Designing a minibinder against a bacterial DUF6036 domain-containing protein

The surface in question, on a bacterial DUF6036 domain-containing protein, runs from several beta strands across to neighbouring helices and loops, and mixes hydrophobic side chains with charged ones. Every structure and binding outcome here is a computational prediction, not a measurement.

Target sequence: MRYLVIGGYAVAAHGHVRYTKDIDVWIEQTEANSERVMRALEEFGFGSIGLSSSDFLAPDTLVQLGYPPRRIDLLTSPSGVTFENCYENRMTVEVDGTTIPFISLKDLKANKAASGRPRDLADIEDLS

Starting binder, 93 residues: RERLRPPADSDTLEDVREFIDEVRRRIEDNDLSPEERRQLRRFFRDNERRVRRGEAPPRAYANQAMFFLDALESDDLEDALRAYRGLFRLFNQ

Here is the predicted structure of the unmutated complex.
Amino acid sequence: MRYLVIGGYAVAAHGHVRYTKDIDVWIEQTEANSERVMRALEEFGFGSIGLSSSDFLAPDTLVQLGYPPRRIDLLTSPSGVTFENCYENRMTVEVDGTTIPFISLKDLKANKAASGRPRDLADIEDLS
Amino acid sequence: RERLRPPADSDTLEDVREFIDEVRRRIEDNDLSPEERRQLRRFFRDNERRVRRGEAPPRAYANQAMFFLDALESDDLEDALRAYRGLFRLFNQ
Repeated sequence: MRYLVIGGYAVAAHGHVRYTKDIDVWIEQTEANSERVMRALEEFGFGSIGLSSSDFLAPDTLVQLGYPPRRIDLLTSPSGVTFENCYENRMTVEVDGTTIPFISLKDLKANKAASGRPRDLADIEDLS
Repeated sequence: RERLRPPADSDTLEDVREFIDEVRRRIEDNDLSPEERRQLRRFFRDNERRVRRGEAPPRAYANQAMFFLDALESDDLEDALRAYRGLFRLFNQ
């Protein structure tokens, strides 16, 4: 399955410590990937919330899972970037033998510049 | 404090009951807002109902409870990523 961690957790991974309650995961939008995402969510315990693989193929998908203090946002269309390019440039982090791919610093800045919210612009300054 | 582990036998709601009760006690030890407490109660009620109806396996309920506790007790980036590690392992399969 192909995916990238983006957003606040990616800001933290690139050296600017910032705790966030939400993890943002960018899911590549393909039929095969959508089926794998659904199997993983079902096994993890999210299988009964009315999601199907087709929900991950809809335009501009955003799926919000979990409860405070920790939520999981799955998205397919972050602004200003393409999945293939960002995946080629990915940074990987290993936690207890599990590899986690993150968006690169350059691509993270591009994503936040395109989003343009005050928090996103602040994150660009902190990453600089 | 020792990390809780789901029981090896997770075939019935009763198999996971003691684990779920301990997770809930630990979550209550945390400083939660009234809104967070309301959402927590709804989370456990909804998951238990689904298991009783055969709409979700008891193992999934235990996994969700453990995820919630681990996420709540995380103190830094590495701990936070470790809380999500179970999900990422499944993504990597």

The starting binder has no reliably predicted placement on the target. Mutations are always in the binder, and each variant is compared with the parent, meaning the best design up to that point.

1. E14D/S74A, compared with the parent, produces looser predicted binding. It shortens an acidic side chain in helix 1 and removes a hydroxyl from a loop. Neither design docks convincingly, so there are no contacts to explain the drop. The starting binder stays the parent.

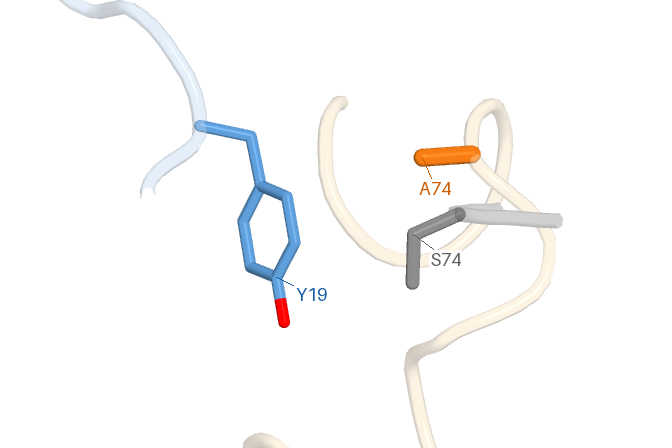
S74A near target Y19, with the old binder laid onto the new pose; the old side chain is gray, the new one orange and target residues blue. Dashes in these pictures mark polar contacts in a single prediction; the text goes by what most predictions agree on, which may be fewer bonds.

2. Next is F67R/A71Y/S74T, and the result is predicted to bind about as tightly as the parent. The model does settle on a placement, with R67 in helix 3 against target P69. Y71 and the loop residue T74 find no consistent partner, and the mutations are not kept.

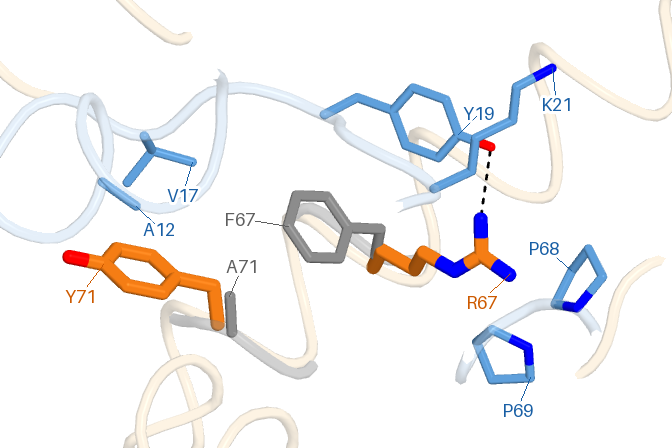
A71Y and F67R with target residues including Y19, K21, P68 and P69, the old binder laid onto the new pose.

3. The N47H/S74A/R82Q/N92L variant, set against the parent, is a stronger predicted binder. It has a credible pose where the parent has none. In helix 4, Q82 rests on target V95 and L92 grazes target R36 and T98. H47 in helix 2 brushes target G45 and Y67, and A74 just reaches target R70. These contacts are mostly light, so the benefit may lie in letting the existing hydrophobic face of helix 4 seat itself. All four mutations carry forward.

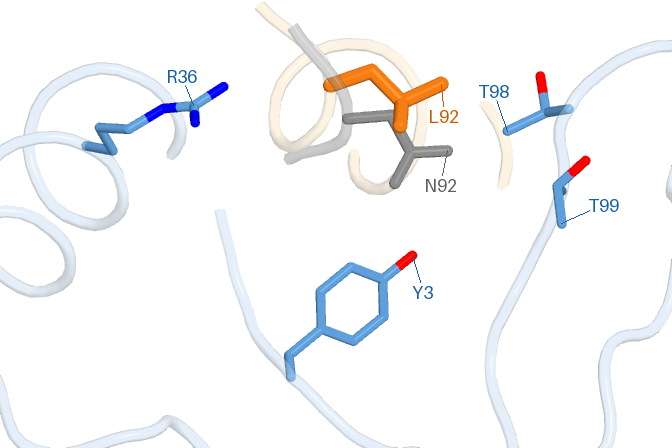
N92L with target Y3, R36, T98 and T99.

4. The modelled interaction of Q64M/L81K/L87N loses strength against the parent, and its pose becomes uncertain. In the parent, Q64 in helix 3 hydrogen bonds to the backbone of target F44 and lies against G45 and F46. Methionine cannot donate that bond. In helix 4, L81 covers target Y9, V95 and F102, while L87 meets target F44. A charge and an amide probably suit those greasy spots poorly, and the variant is dropped.

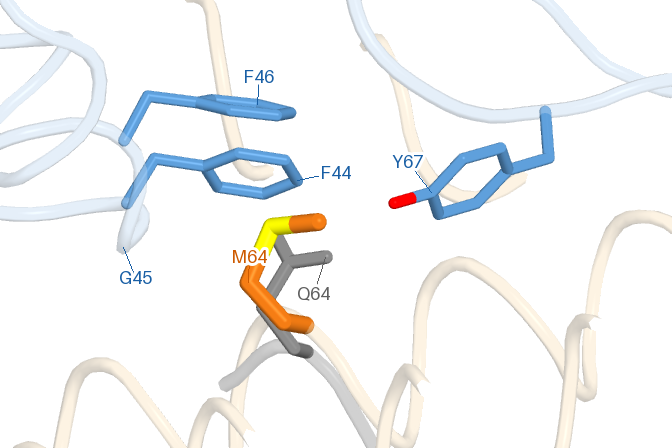
Q64M with target F44, G45, F46 and Y67.

5. Variant Q82R/Y84N/F91L/L92D: a loss in predicted affinity, with no dependable pose. Two helix 4 aromatics shrink at once. Y84 lies among target Y9, I23, R70 and I72 and hydrogen bonds to the R71 backbone, while F91 covers target M1, Y3 and A40. The smaller replacements likely leave gaps, though the charges added beside target V95 and T98 could also contribute. The parent stands.

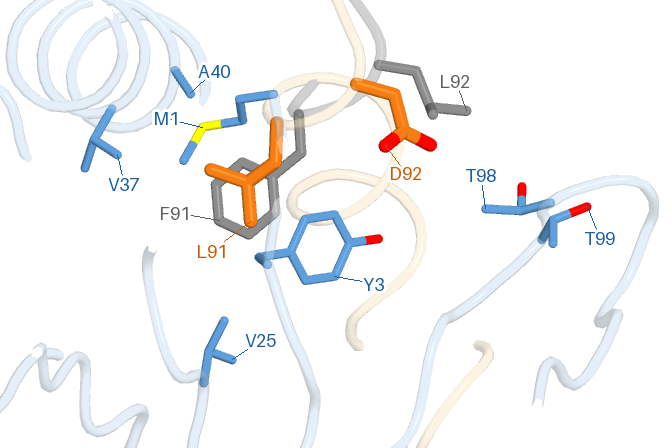
F91L and L92D with target residues including M1, Y3, A40 and T98.

6. L87N/L90K produces much looser predicted binding than the parent. Both helix 4 leucines sit on target F44 in the parent, and L90 also reaches target A40 and E43. Lysine might seem a fair partner for that glutamate, but the variant no longer docks reliably. The likely lesson is that the F44 ring needs nonpolar cover. Neither mutation is kept.

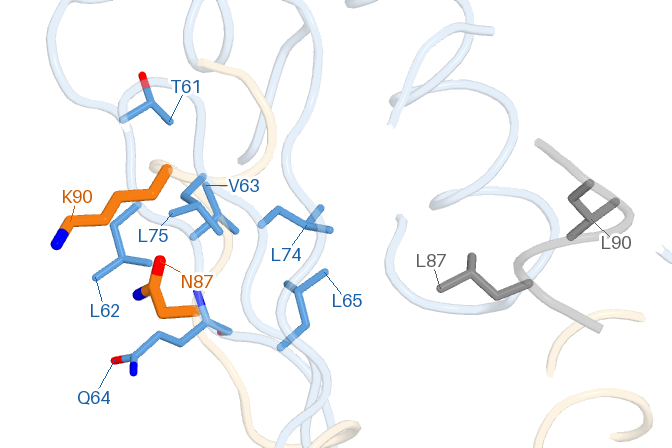
L87N and L90K laid onto the earlier design's pose, with target residues including L62, V63, Q64 and L65.

7. With Y84E/F88N/R89N, the model gives a far looser binder than the parent and no trustworthy placement. Besides Y84, this removes F88, which sits on target Y3, V5, I23 and I100, and R89, which leans on target T98. Burying an acid and an amide against those largely hydrophobic strands would cost hydration with little packing in return, a plausible reason for the fall. The parent is unchanged.

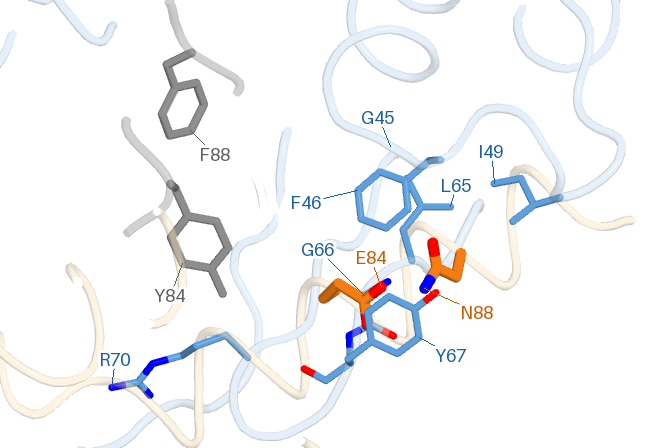
Y84E and F88N laid onto the earlier design's pose, with target residues including F46, L65, Y67 and R70.

8. The I20V/A80G/A83S/G86A variant is predicted to be a stronger binder than the parent. In helix 4, G86 only skims target F44, whereas A86 packs against it, and alanine also favors a helix. G80 eases off target Y9 and, like S83, lightly touches target R70. Position 20 in helix 1 stays out of the interface. Elsewhere, binder F67 gains target R70, and binder Y84 adds a hydrogen bond to the target K21 backbone. Slightly closer seating could explain the gain, though no single mutation can claim it. This becomes the parent.

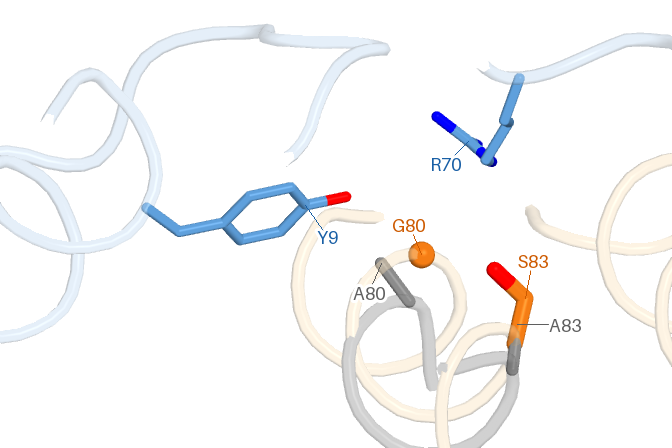
A80G and A83S with target Y9 and R70.

9. The modelled interaction of E14D/R25E/F68Y gains strength over the parent. Positions 14 and 25 in helix 1 have no steady target contact before or after, and position 68 in helix 3 gives up a faint touch on target P68. The contacts do not explain the improvement. All three carry forward, including E14D, which was part of a losing pair in variant 1.

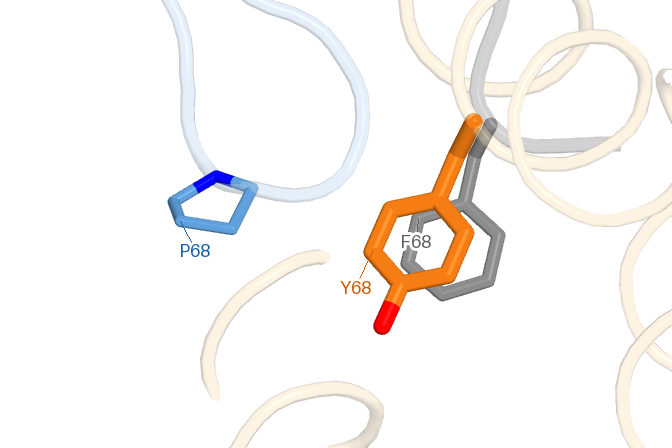
F68Y with target P68.

10. Variant L72A/L90I/L92K: a large loss in predicted affinity. Locally, little changes. A72 in helix 3 still grazes target P69, I90 keeps target A40, E43 and F44, and K92 loosens the contact with target T98 while brushing G97. Further off, binder R5 loses its salt bridge to target D96, and binder P57 and R59 stop packing on target E43. New contacts from binder Q64 to target F44 and binder L77 to target V17 evidently do not compensate. This suggests a shift of the whole binder, and the variant is discarded.

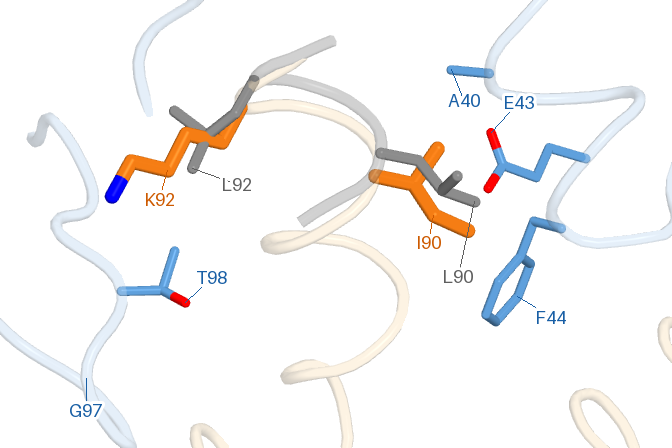
L90I and L92K with target A40, E43, F44, G97 and T98.

11. L77Q/L92I, compared with the parent, produces far looser predicted binding. L77 in helix 4 lies on target Y9 and A12, while the polar Q77 leaves both and only skims target V17. I92 still meets target T98. Binder F67 trades target R70 for F46 and binder R89 gains target T98, but the R5 salt bridge and the P57 contact with target E43 vanish again. Losing the leucine at 77 is a reasonable suspect, although a beta-branched residue at 92 may also strain the helix. The parent stays.

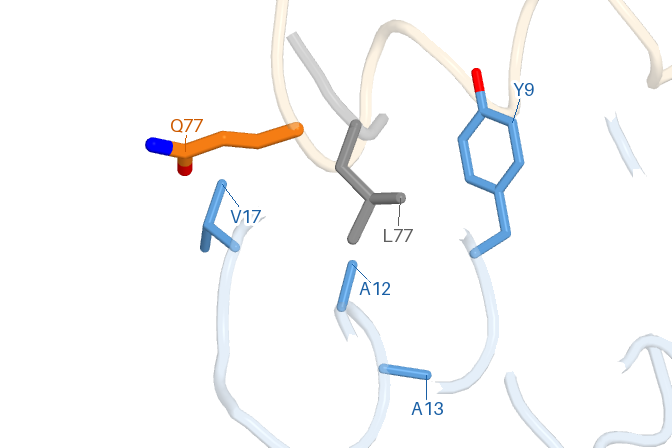
L77Q with target Y9, A12, A13 and V17.

12. The design under test is R50K/L81G/F88M, and it comes out a much looser predicted binder than the parent, without a reliable pose. R50 in helix 2 hydrogen bonds to target S48 in the parent, which the shorter lysine may not reproduce. Glycine at 81 removes the side chain covering target Y9, V95 and F102. Methionine at 88 is still hydrophobic, but lacks the flat ring that spans the target's strands. None is retained.

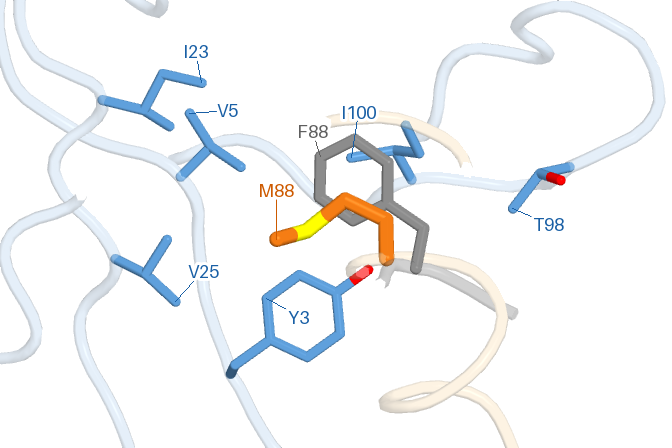
F88M with target Y3, V5, I23, V25, T98 and I100.

13. The E36Q/M66L variant, set against the parent, is a stronger predicted binder. Neither position 36 in helix 2 nor position 66 in helix 3 consistently touches the target, before or after. The one new contact is binder L77 on target V17, which also appears in the losing variant 10 and so is a thin explanation. An indirect effect through the binder's fold is possible. Both mutations join the parent.

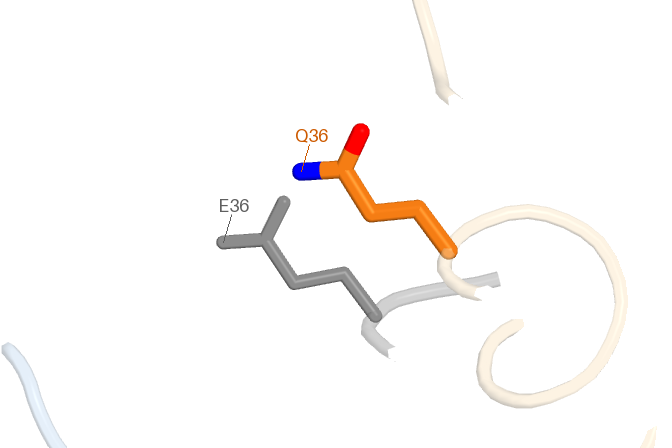
E36Q, with no target residue close enough to be drawn.

14. The modelled interaction of E55R/P57I/R59M/F88L loses a great deal of strength against the parent, and placement becomes unclear. Loop residue E55 has no steady partner, but nearby P57 rests on target E42 and E43, and R59 in helix 3 forms a salt bridge with that E43. Methionine cannot pair with the acid, and losing proline may loosen the loop. Leucine at 88 also offers less surface to the target's strands. The set is rejected.

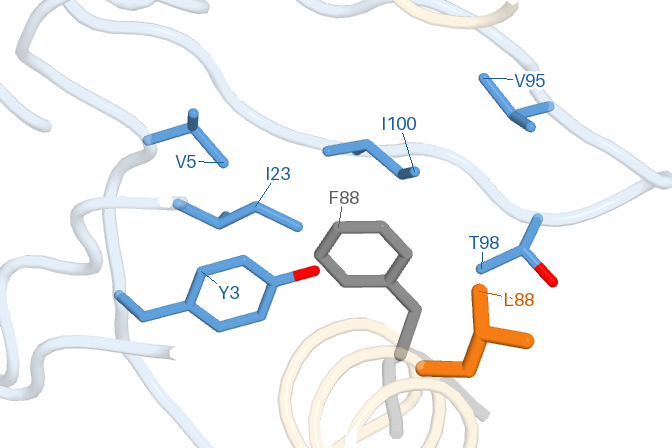
F88L with target Y3, V5, I23, V95, T98 and I100.

15. Variant F43L/F67S/D76P/L81I: a steep loss in predicted affinity, again with no secure pose. Binder F43 in helix 2 lies on target Y67, and binder F67 spans target F44, R70 and I72, far more than serine could cover. P76 replaces a loop aspartate that grazes target R70, and I81 reshapes the side chain facing target Y9, V95 and F102. The missing rings are plausible causes, but the four changes cannot be separated. The parent is kept.

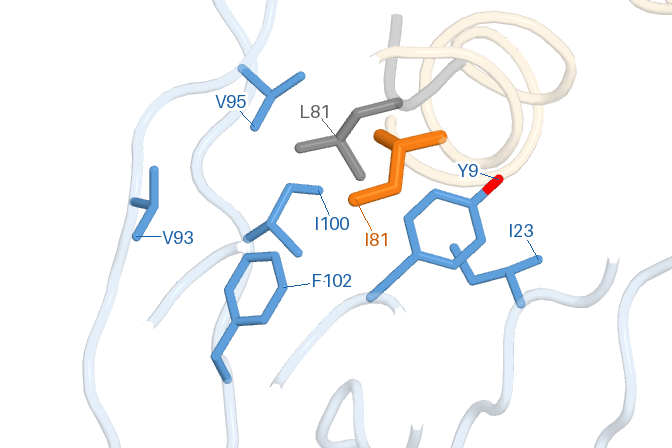
L81I with target Y9, I23, V93, V95, I100 and F102.

16. A60L/Q64F produces much looser predicted binding than the parent and no credible pose. Here helix 3 approaches the target closely: A60 makes a backbone-to-backbone hydrogen bond with target E43, and Q64 bonds to the target F44 backbone. Bulkier residues may push the chains apart, and phenylalanine, like methionine in variant 4, cannot replace the amide's bond. Both are dropped.

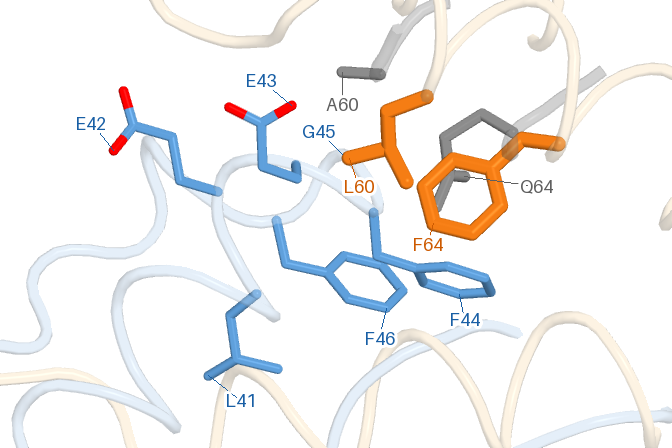
A60L and Q64F laid onto the earlier design's pose, with target residues including E43, F44, G45 and F46.

The best design overall is variant 13, which also inherits the mutations of variants 3, 8 and 9. It is predicted to bind far better than the start, with a confidently modelled interface.

Final sequence: RERLRPPADSDTLDDVREFVDEVRERIEDNDLSPEQRRQLRRFFRDHERRVRRGEAPPRAYANQALFYLDALEADDLEDGLQSYRALFRLFLQ

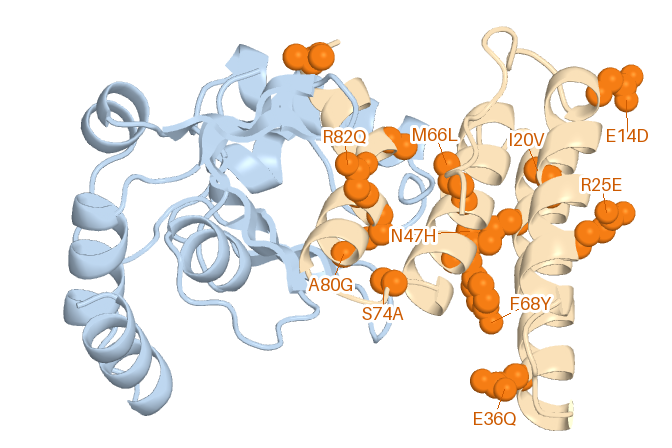
The whole final complex, with the target pale blue, the binder pale orange and side chains that differ from the start as orange spheres.

So what does this target want? Since the mutations come in groups, the case for any one position is an inference. The predictions favor a hydrophobic helix 4, with aromatics at binder positions 84, 88 and 91 covering target Y9, I23, Y3, V5 and M1. Tyrosine suits 84 because it also hydrogen bonds to the target backbone at K21 and R71. Leucines at 77, 81 and 92 extend the cover to target V17, V95, F102 and T98. Target F44 is best surrounded by nonpolar side chains, here binder F67, A86, L87 and L90, while binder F43 and Y68 lie against target Y67 in the final model.

At the rim, the predictions favor a small residue at binder position 60, amides at 63 and 64 bonding to the target's E43 and F44 backbone, P57 against target E42 and E43, and arginines at 59 and 5 pairing with target E43 and D96. They disfavor polar or charged residues on the hydrophobic face, smaller replacements for its rings, and extra bulk where helix 3 meets the target backbone. Even conservative swaps on that face appear in large predicted losses, while the gains come with changes at its edges or away from the interface.